# Minibinder variants against a Flavobacteriales peptidase

Target, a peptidase from Flavobacteriales: MPTLFLPLIVLLLIFNNQYTEISSKDYSKFHKEAKQFCNQNDMSQDYYFLIDLSVHSGKNRFFVYDFAQNKILMQNLVTHGACDVFEDNLEKYHKTKFDSRVDSHCSMKGKFKIGNRDVSSWGINVKYWLHGLENTNKTAEERVVVLHSWSKVSDKEIYPLYSPLSWGCSAVSNAFMEKLDGKLKATQKPVLLWIIE

Starting design, a 78-residue minibinder: SALAGRGGLNLEELKEEKEKAEQALEEATTNEERKKIIKDFIKLVMVNSDQVSIADQRDLVMEFMMVYHIIEMEKALQ

Here is the predicted structure of the unmutated complex.
């Protein structure tokens, strides 16, 4: 039996840590602003959803933040919009573009109110309507930009690979959507979704 | 493709064009061919976006966007 396999095990552990490392970004400024916003707008003060589309799509960038515990309860991958599918390069994966115009197929940034639960033809067959609260995202309902799941979205980080592109929707894995749906169904007041760049 | 800009197609006609595009993808031998077929079909759906609901547009293109994604991920690993 080879007595030198320990270096390989150490390399595998280091490699795995790189792929499973949780984001070290400090979102405390966003959490504080989100809490104040929810209080001022009669939204749920239990938790909110933060999506940071500046993060690589193969890493966790959808965060569920609990206001009382002052911590992220769970996190996972989320898609961003393809915009111009005719670009023949990886730039559309690297950098999210934001455009609220109808038919842009880009993502929209800003604060949303998570609205009614509805049936989706995708994933676990659940979607939530999104209502834009800013000029950057007022068209969300008109564009049918919703929160839903898609079987093609991974439940685990896949970096350096990218998540699939959407036509503007926030799509998550089936397993993650089951968790989000469980929380949203149990929540009486509207929940904040905040998409940042 | 000569059809990649044609307006006035309804949902049933776009489904027929989708089937033609699916057949062409099966026959294609290069990724360059596959990407062209995908882009041409997605453009056809976009040009006819006033003829079909947003939900139907997404249903028409979703698998094609996934094939395009797979091709792009192969390229990214090189």
């Amino acid at each position: 039996m080879p007595t030198l396999f320990l270096p390989l095990i150490v390399l595998l552990l280091i490699f795995n840590n790189q792929y499973t490392e949780i984001s070290s970004k400090d979102y405390s400024k966003f959490h504080k602003e989100a809490k104040q916003f929810c209080n001022q707008n009669d939204m749920s003060q239990d938790y909110y959803f933060l999506i940071d589309l500046s993060v690589h799509s193969g890493k966790n960038r959808f965060f569920v933040y609990d206001f009382a515990q002052n911590k992220i309860l769970m996190q996972n991958l989320v898609t961003h919009g393809a915009c111009d599918v005719f670009e023949d390069n990886l730039e559309k994966y690297h950098k999210t573009k934001f455009d609220s115009r109808v038919d842009s197929h880009c993502s929209m940034k800003g604060k949303f109110k998570i609205g009614n639960r509805d049936v989706s033809s995708w994933g676990i067959n659940v979607k939530y309507w999104l209502h834009g609260l800013e000029n950057t995202n007022k068209t969300a309902e008109e564009r049918v930009v919703v929160l839903h799941s898609w079987s093609k979205v991974s439940d685990k980080e896949i970096y350096p690979l990218y998540s699939p592109l959407s036509w503007g929707c926030s799509a998550v894995s089936n397993a993650f959507m089951e968790k989000l749906d469980g929380k949203l169904k149990a929540t009486q007041k509207p929940v904040l979704l905040w998409i940042i760049e | 493709s000569a059809l990649a800009g044609r307006g006035g197609l309804n949902l049933e006609e776009l489904k027929e064009e989708k089937e033609k595009a699916e057949q062409a993808l099966e026959e294609a031998t290069t990724n360059e061919e596959r990407k062209k077929i995908i882009k041409d079909f997605i453009k056809l759906v976009m040009v006819n976006s006033d003829q079909v609901s947003i939900a139907d547009q997404r249903d028409l293109v979703m698998e094609f966007m996934m094939v395009y994604h797979i091709i792009e991920m192969e390229k990214a690993l090189q």

The site consists mostly of target loops. Binder helix 2 lays K39, I42, K43 and M46 over target V85 and F86, while binder K35 forms a salt bridge with target D88. Binder helix 3 runs from target R143 and V144, past W122 and W167, to Y93 and the loop around L161 and P164. Throughout, residues numbered up to 78 are the binder's, and all higher numbers are the target's.

All structures and binding effects described here are computed predictions, not measurements. Each step applies its swaps to the parent sequence, meaning the best design so far, and is compared with it.

## Step 1: K43R+E72Q

In our computational screen, K43R+E72Q is predicted to weaken binding greatly. In the parent, binder K43 rests on target F86, and E72 lies against target Y93, close to the like-charged D88. Both swaps look mild, and glutamine might even relieve charge repulsion, yet the variant cannot be placed reliably on the target. There are no new contacts to show which swap is responsible, and neither is kept.

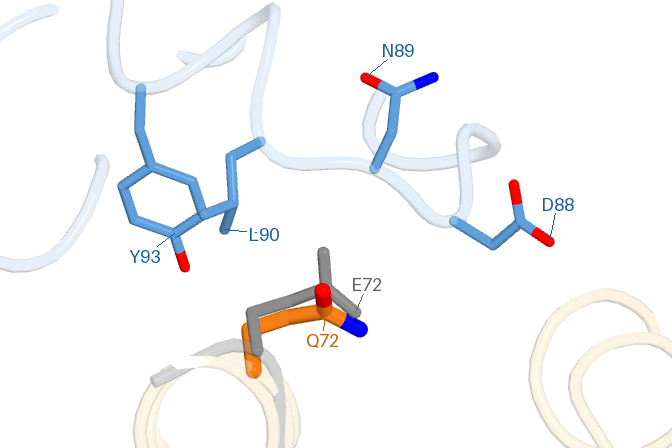
E72Q beside target D88, N89, L90 and Y93, with the old side chain in gray, the new one in orange and target residues in blue. The close-ups each come from a single predicted structure, whose polar contacts are dashed; some don't hold up in repeat predictions, and the text doesn't count them.

## Step 2: E32L+L77F

This step logs E32L+L77F. Predicted affinity for the target: much worse. Binder E32 has no stable target partner, whereas L77 meets target L161 near the end of helix 3. The variant has no dependable binding geometry. A rigid ring may fit poorly at 77, or a hydrophobic side chain may be unsuitable at 32, but the pair does not separate these possibilities. The parent sequence stays.

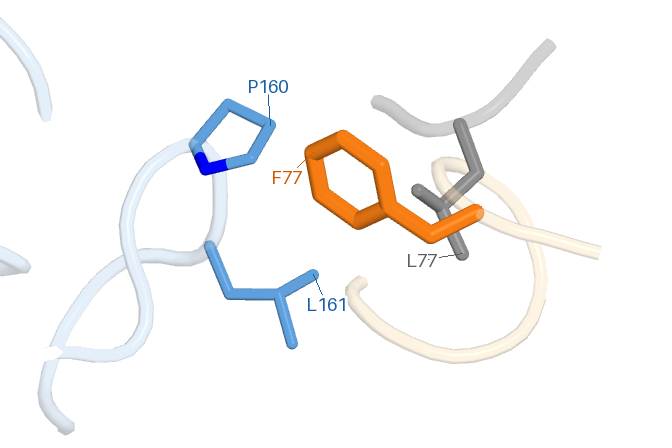
L77F with target P160 and L161.

## Step 3: A55E

The model suggests that A55E leaves affinity for the target far lower than before. Binder A55, early in helix 3, makes no consistent contact with the target. Glutamate adds length and negative charge there, and the resulting complex is too uncertain for contacts to explain the loss. The parent sequence is unchanged.

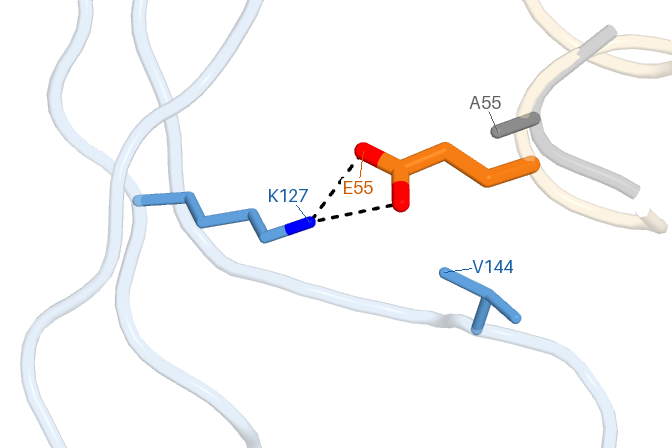
A55E with target K127 and V144.

## Step 4: Q57F+V61L

Against the parent sequence, the Q57F+V61L variant loses heavily on predicted affinity. Binder Q57 only grazes target W167, while F57 lies against both H105 and W167. L61 keeps the W167 contact that valine made. Elsewhere, binder M65 gains target V85, but M46 loses H105 and W167, and I54 loses R143.

The new ring takes up the very partners that M46 gives up, which suggests that extra bulk around W167 displaces existing packing. Neither swap is tested alone, and both are dropped.

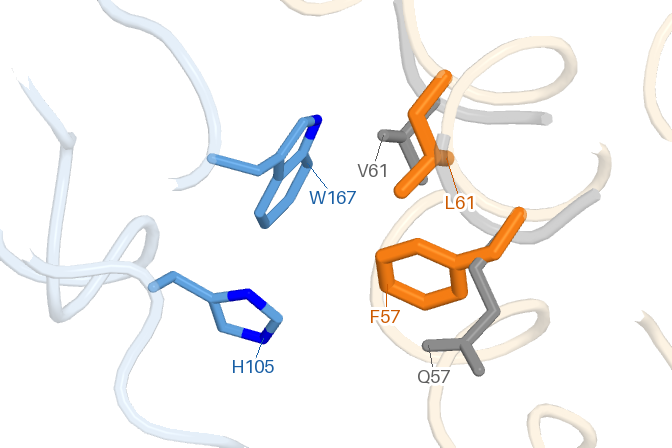
Q57F+V61L with target H105 and W167.

## Step 5: E32L+L77Y

In our computational screen, E32L+L77Y is predicted to weaken binding sharply. Tyrosine puts a ring with a polar hydroxyl where binder L77 touched target L161, and no trustworthy arrangement of the complex emerges. It is tempting to conclude that position 77 rejects aromatics, but this step and step 2 both include E32L, which could equally account for both losses. Neither swap carries forward.

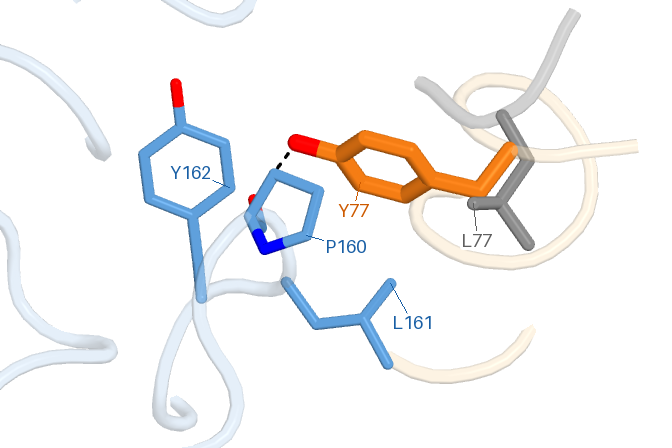
L77Y with target P160, L161 and Y162.

## Step 6: E72W

This step logs E72W. Modelled affinity for the target: much worse. Tryptophan removes the binder's negative charge near target D88 and could offer target Y93 a broad stacking surface, but the binder no longer settles into a credible position. This loss belongs to position 72 alone. The indole may be too large for the space beside these loops. The parent keeps E72.

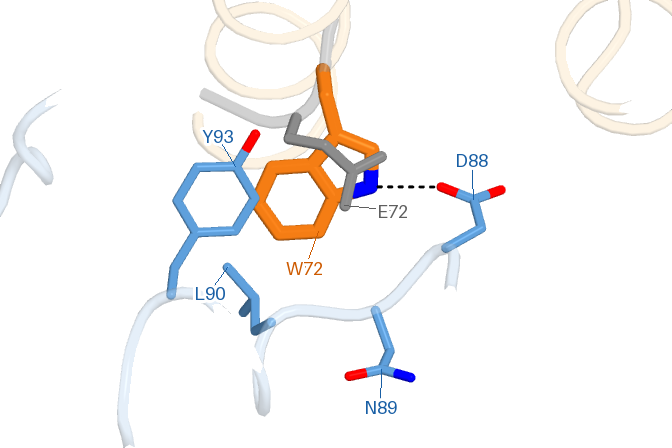
E72W with target D88, N89, L90 and Y93.

## Step 7: M65F+E72L

The model suggests that M65F+E72L leaves affinity for the target about where it was. Binder F65 retains methionine's contact with target W167 and also reaches A82 and V85. L72 stays against target Y93 and touches D88 and L90 without the charge repulsion. Binder R58 gains target C169 and Y68 gains V85, while M46 loses H105 and M73 loses L161.

The gains and losses may cancel. Glutamate at 72 appears replaceable, at least alongside F65, but the tie leaves the parent sequence in place.

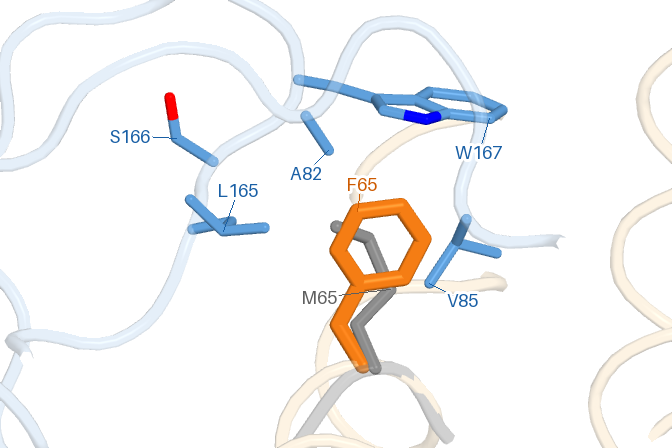
M65F with target A82, V85, L165, S166 and W167.

## Step 8: S49D+R58V

Against the parent sequence, the S49D+R58V variant loses by a wide margin on computed affinity. In the parent, binder S49 just reaches target D103, and R58 hydrogen bonds to the backbone of target R143 and V144. The variant's placement is uncertain, but chemistry suggests a cost for each swap: aspartate brings negative charge toward D103, and valine's side chain cannot form hydrogen bonds. Both are dropped.

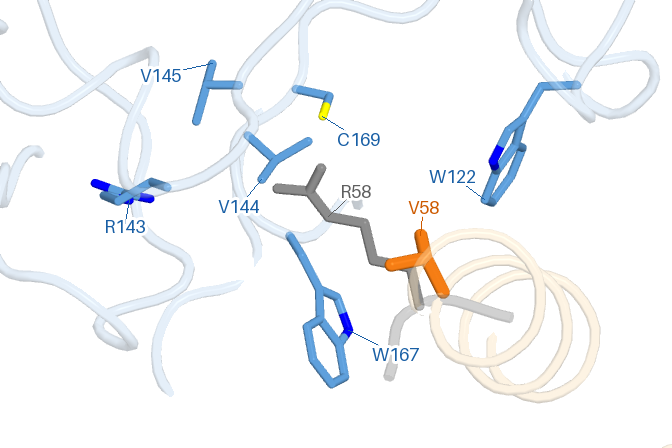
R58V with target W122, R143, V144, W167 and C169.

## Step 9: E32D

In our computational screen, E32D is predicted to leave binding essentially unchanged. The swap shortens a helix 2 side chain while preserving its charge, and neither version holds a lasting contact with the target. That fits a position outside the interface, though it does not show whether leucine is harmless there. The parent retains E32.

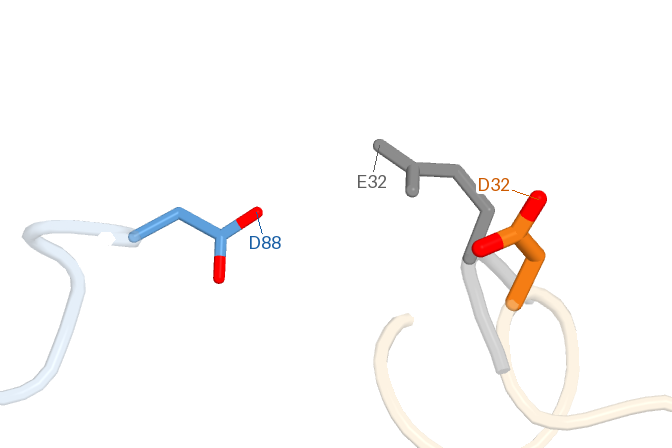
E32D with target D88.

## Step 10: S49K

This step logs S49K. Predicted affinity for the target: improved. Where serine on binder helix 2 scarcely reaches target D103, lysine lies along it and forms a salt bridge. Its length and positive charge are the likely reasons, consistent with the loss when aspartate occupied this position alongside R58V. The swap is made alone, so it earns the credit, and K49 joins the parent sequence.

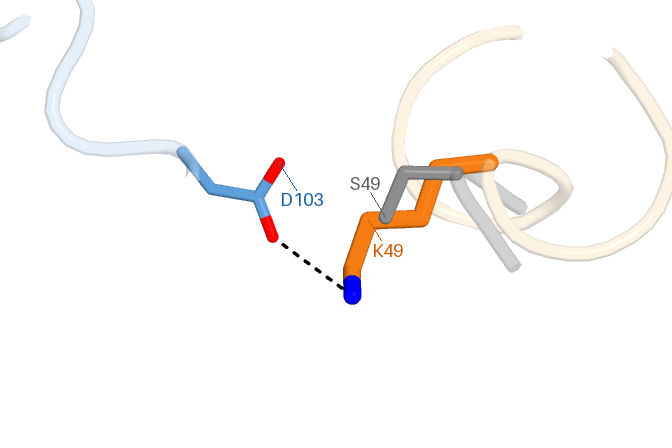
S49K with target D103.

## Step 11: R58Q+V61G

The model suggests that R58Q+V61G leaves affinity for the target lower than before. Binder Q58 preserves the hydrogen bonds to the backbone of target R143 and V144 and also leans on V144 and W167. G61, however, gives up most of valine's contact with W167. Binder E63 gains target W122 and W150, but the K35 salt bridge to D88, the I42 contact with V85 and the D59 hydrogen bond to S121 disappear.

Glycine may leave a gap over W167, or arginine's charge may matter beyond its hydrogen bonds. Neither swap is kept.

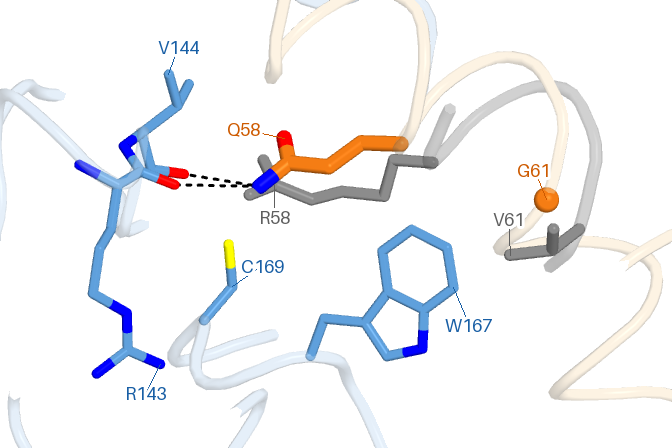
R58Q+V61G with target R143, V144, W167 and C169.

## Step 12: G7K+Y68L

Against the parent sequence, the G7K+Y68L variant wins on predicted affinity. Position 7 sits in a binder loop and has no regular target partner as either residue. On helix 3, Y68 hydrogen bonds to target D88, whereas L68 only brushes V85. Meanwhile, binder E72 gains a salt bridge with target K92 and a hydrogen bond to Y93.

Removing the tyrosine may let E72, one helical turn away, find better partners, although an indirect effect of K7 cannot be excluded. Both swaps enter the parent sequence.

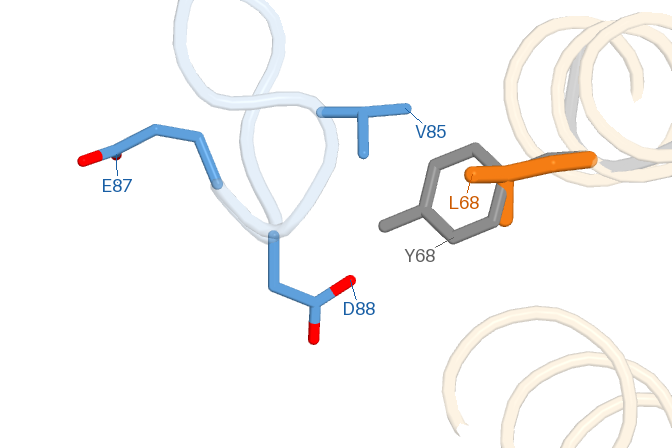
Y68L with target V85, E87 and D88.

## Step 13: M66L+H69F

In our computational screen, M66L+H69F is predicted to weaken binding. Binder M66 touches target W150, K152 and P164, of which leucine keeps only K152. F69 sits among target Y93, Y162, S163 and P164 but cannot make histidine's hydrogen bonds to Y93 and the Y162 backbone. Binder M73 and L77 also lose target L161, and M65 loses V85.

A plausible reading is that histidine's polar ring helps seat the end of helix 3, though L66 may share the blame. The parent sequence stays.

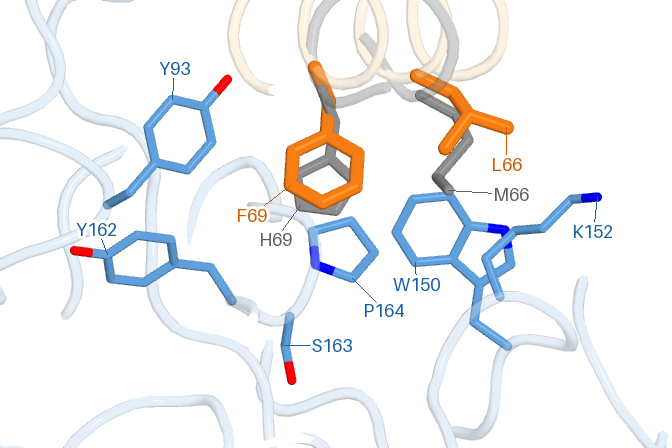
M66L+H69F with target Y93, W150, K152, Y162, S163 and P164.

## Step 14: A55E+M66G

This step logs A55E+M66G. Computed affinity for the target: improved. Unlike alanine, binder E55 reaches the target, forming a salt bridge with K127 and resting against V144. G66 gives up methionine's contacts apart from a faint one with target W150. Binder E63 gains target W122, M65 gains S166 and H69 gains S163, while the hydrogen bonds from R58 to the R143 backbone and from H69 to Y93 are lost.

A55E alone gives a large predicted loss in step 3, so its effect appears to depend on context. Removing bulk at 66 may let helix 3 settle so that E55 reaches K127, but the parent has also acquired K7, K49 and L68 since then. Both swaps carry forward, with no separate credit for either.

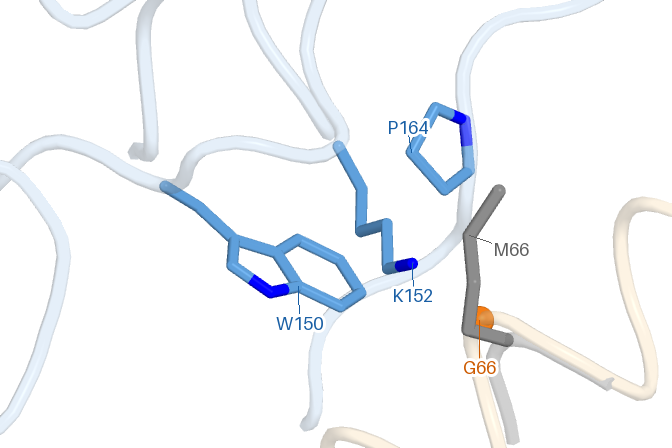
M66G with target W150, K152 and P164.

## Step 15: I42F+M46F

The model suggests that I42F+M46F leaves affinity for the target lower than before. Binder I42 covers target V85 and F86, but F42 keeps only F86. M46 spans target F86 and W167, while F46 finds no steady partner. Binder K35 loses its salt bridge to D88, and K39 loses both its packing and its backbone hydrogen bond with F86.

New contacts from binder I38 to F86, R58 to W167 and M62 to S166 apparently do not compensate. The rigid rings probably fit this loop less well than the side chains they replace, and both swaps are dropped.

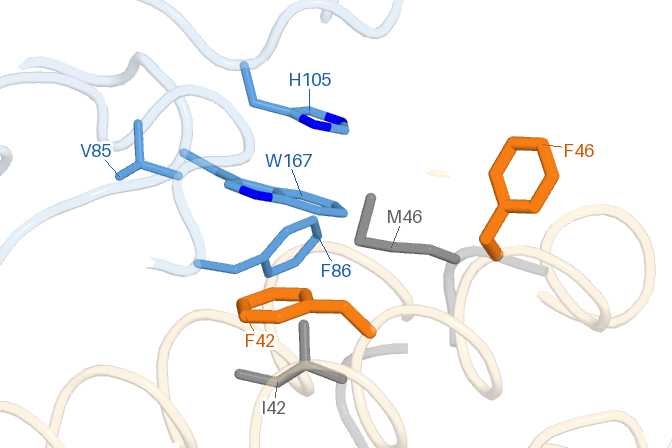
I42F+M46F with target V85, F86, H105 and W167.

## Final design: G7K+S49K+A55E+M66G+Y68L

The best design overall comes from step 14. It is predicted to bind far better than the start, and its interface is modelled with confidence.

Final sequence: SALAGRKGLNLEELKEEKEKAEQALEEATTNEERKKIIKDFIKLVMVNKDQVSIEDQRDLVMEFMGVLHIIEMEKALQ

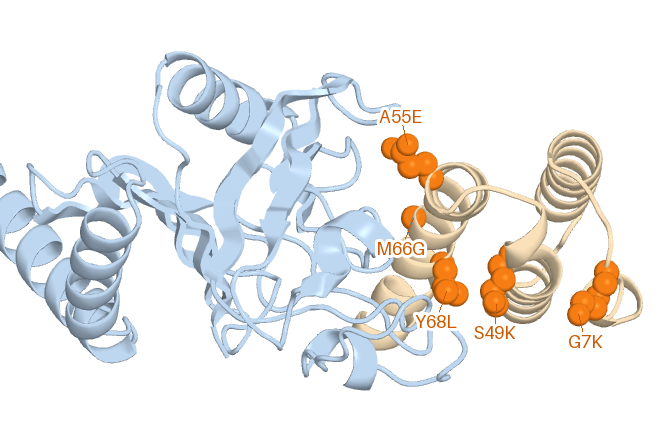
The whole final complex, with the target in pale blue, the binder in pale orange and side chains that differ from the start as orange spheres.

## What this target wants from a binder

The predictions favor moderately sized hydrophobic side chains at the core of the interface: binder I42 and M46 over the target's V85 and F86 patch, V61 and M65 on W167, M62 on W122 and W150, and M73 and L77 by L161.

Around that core, they favor complementary charges, with binder K35 and K39 facing target D88, K49 facing D103, E55 facing K127 and E72 facing K92. Of these, only K49 is isolated as a gain. Polar side chains also anchor helix 3, through hydrogen bonds from binder R58 to the target's V144 backbone, D59 to S121 and W122, and H69 to the Y162 backbone. Smaller residues at 66 and 68 are favored in the combinations tried.

The predictions argue against tryptophan at 72 and against E55 alone in the starting design. On the less certain evidence of paired swaps, they also disfavor aromatics at 42, 46, 57 and 77, leucine at 32, an acid at 49, and replacement of R58, V61 or H69. Added bulk tends to cost contacts elsewhere, so a swap is best judged across the whole interface.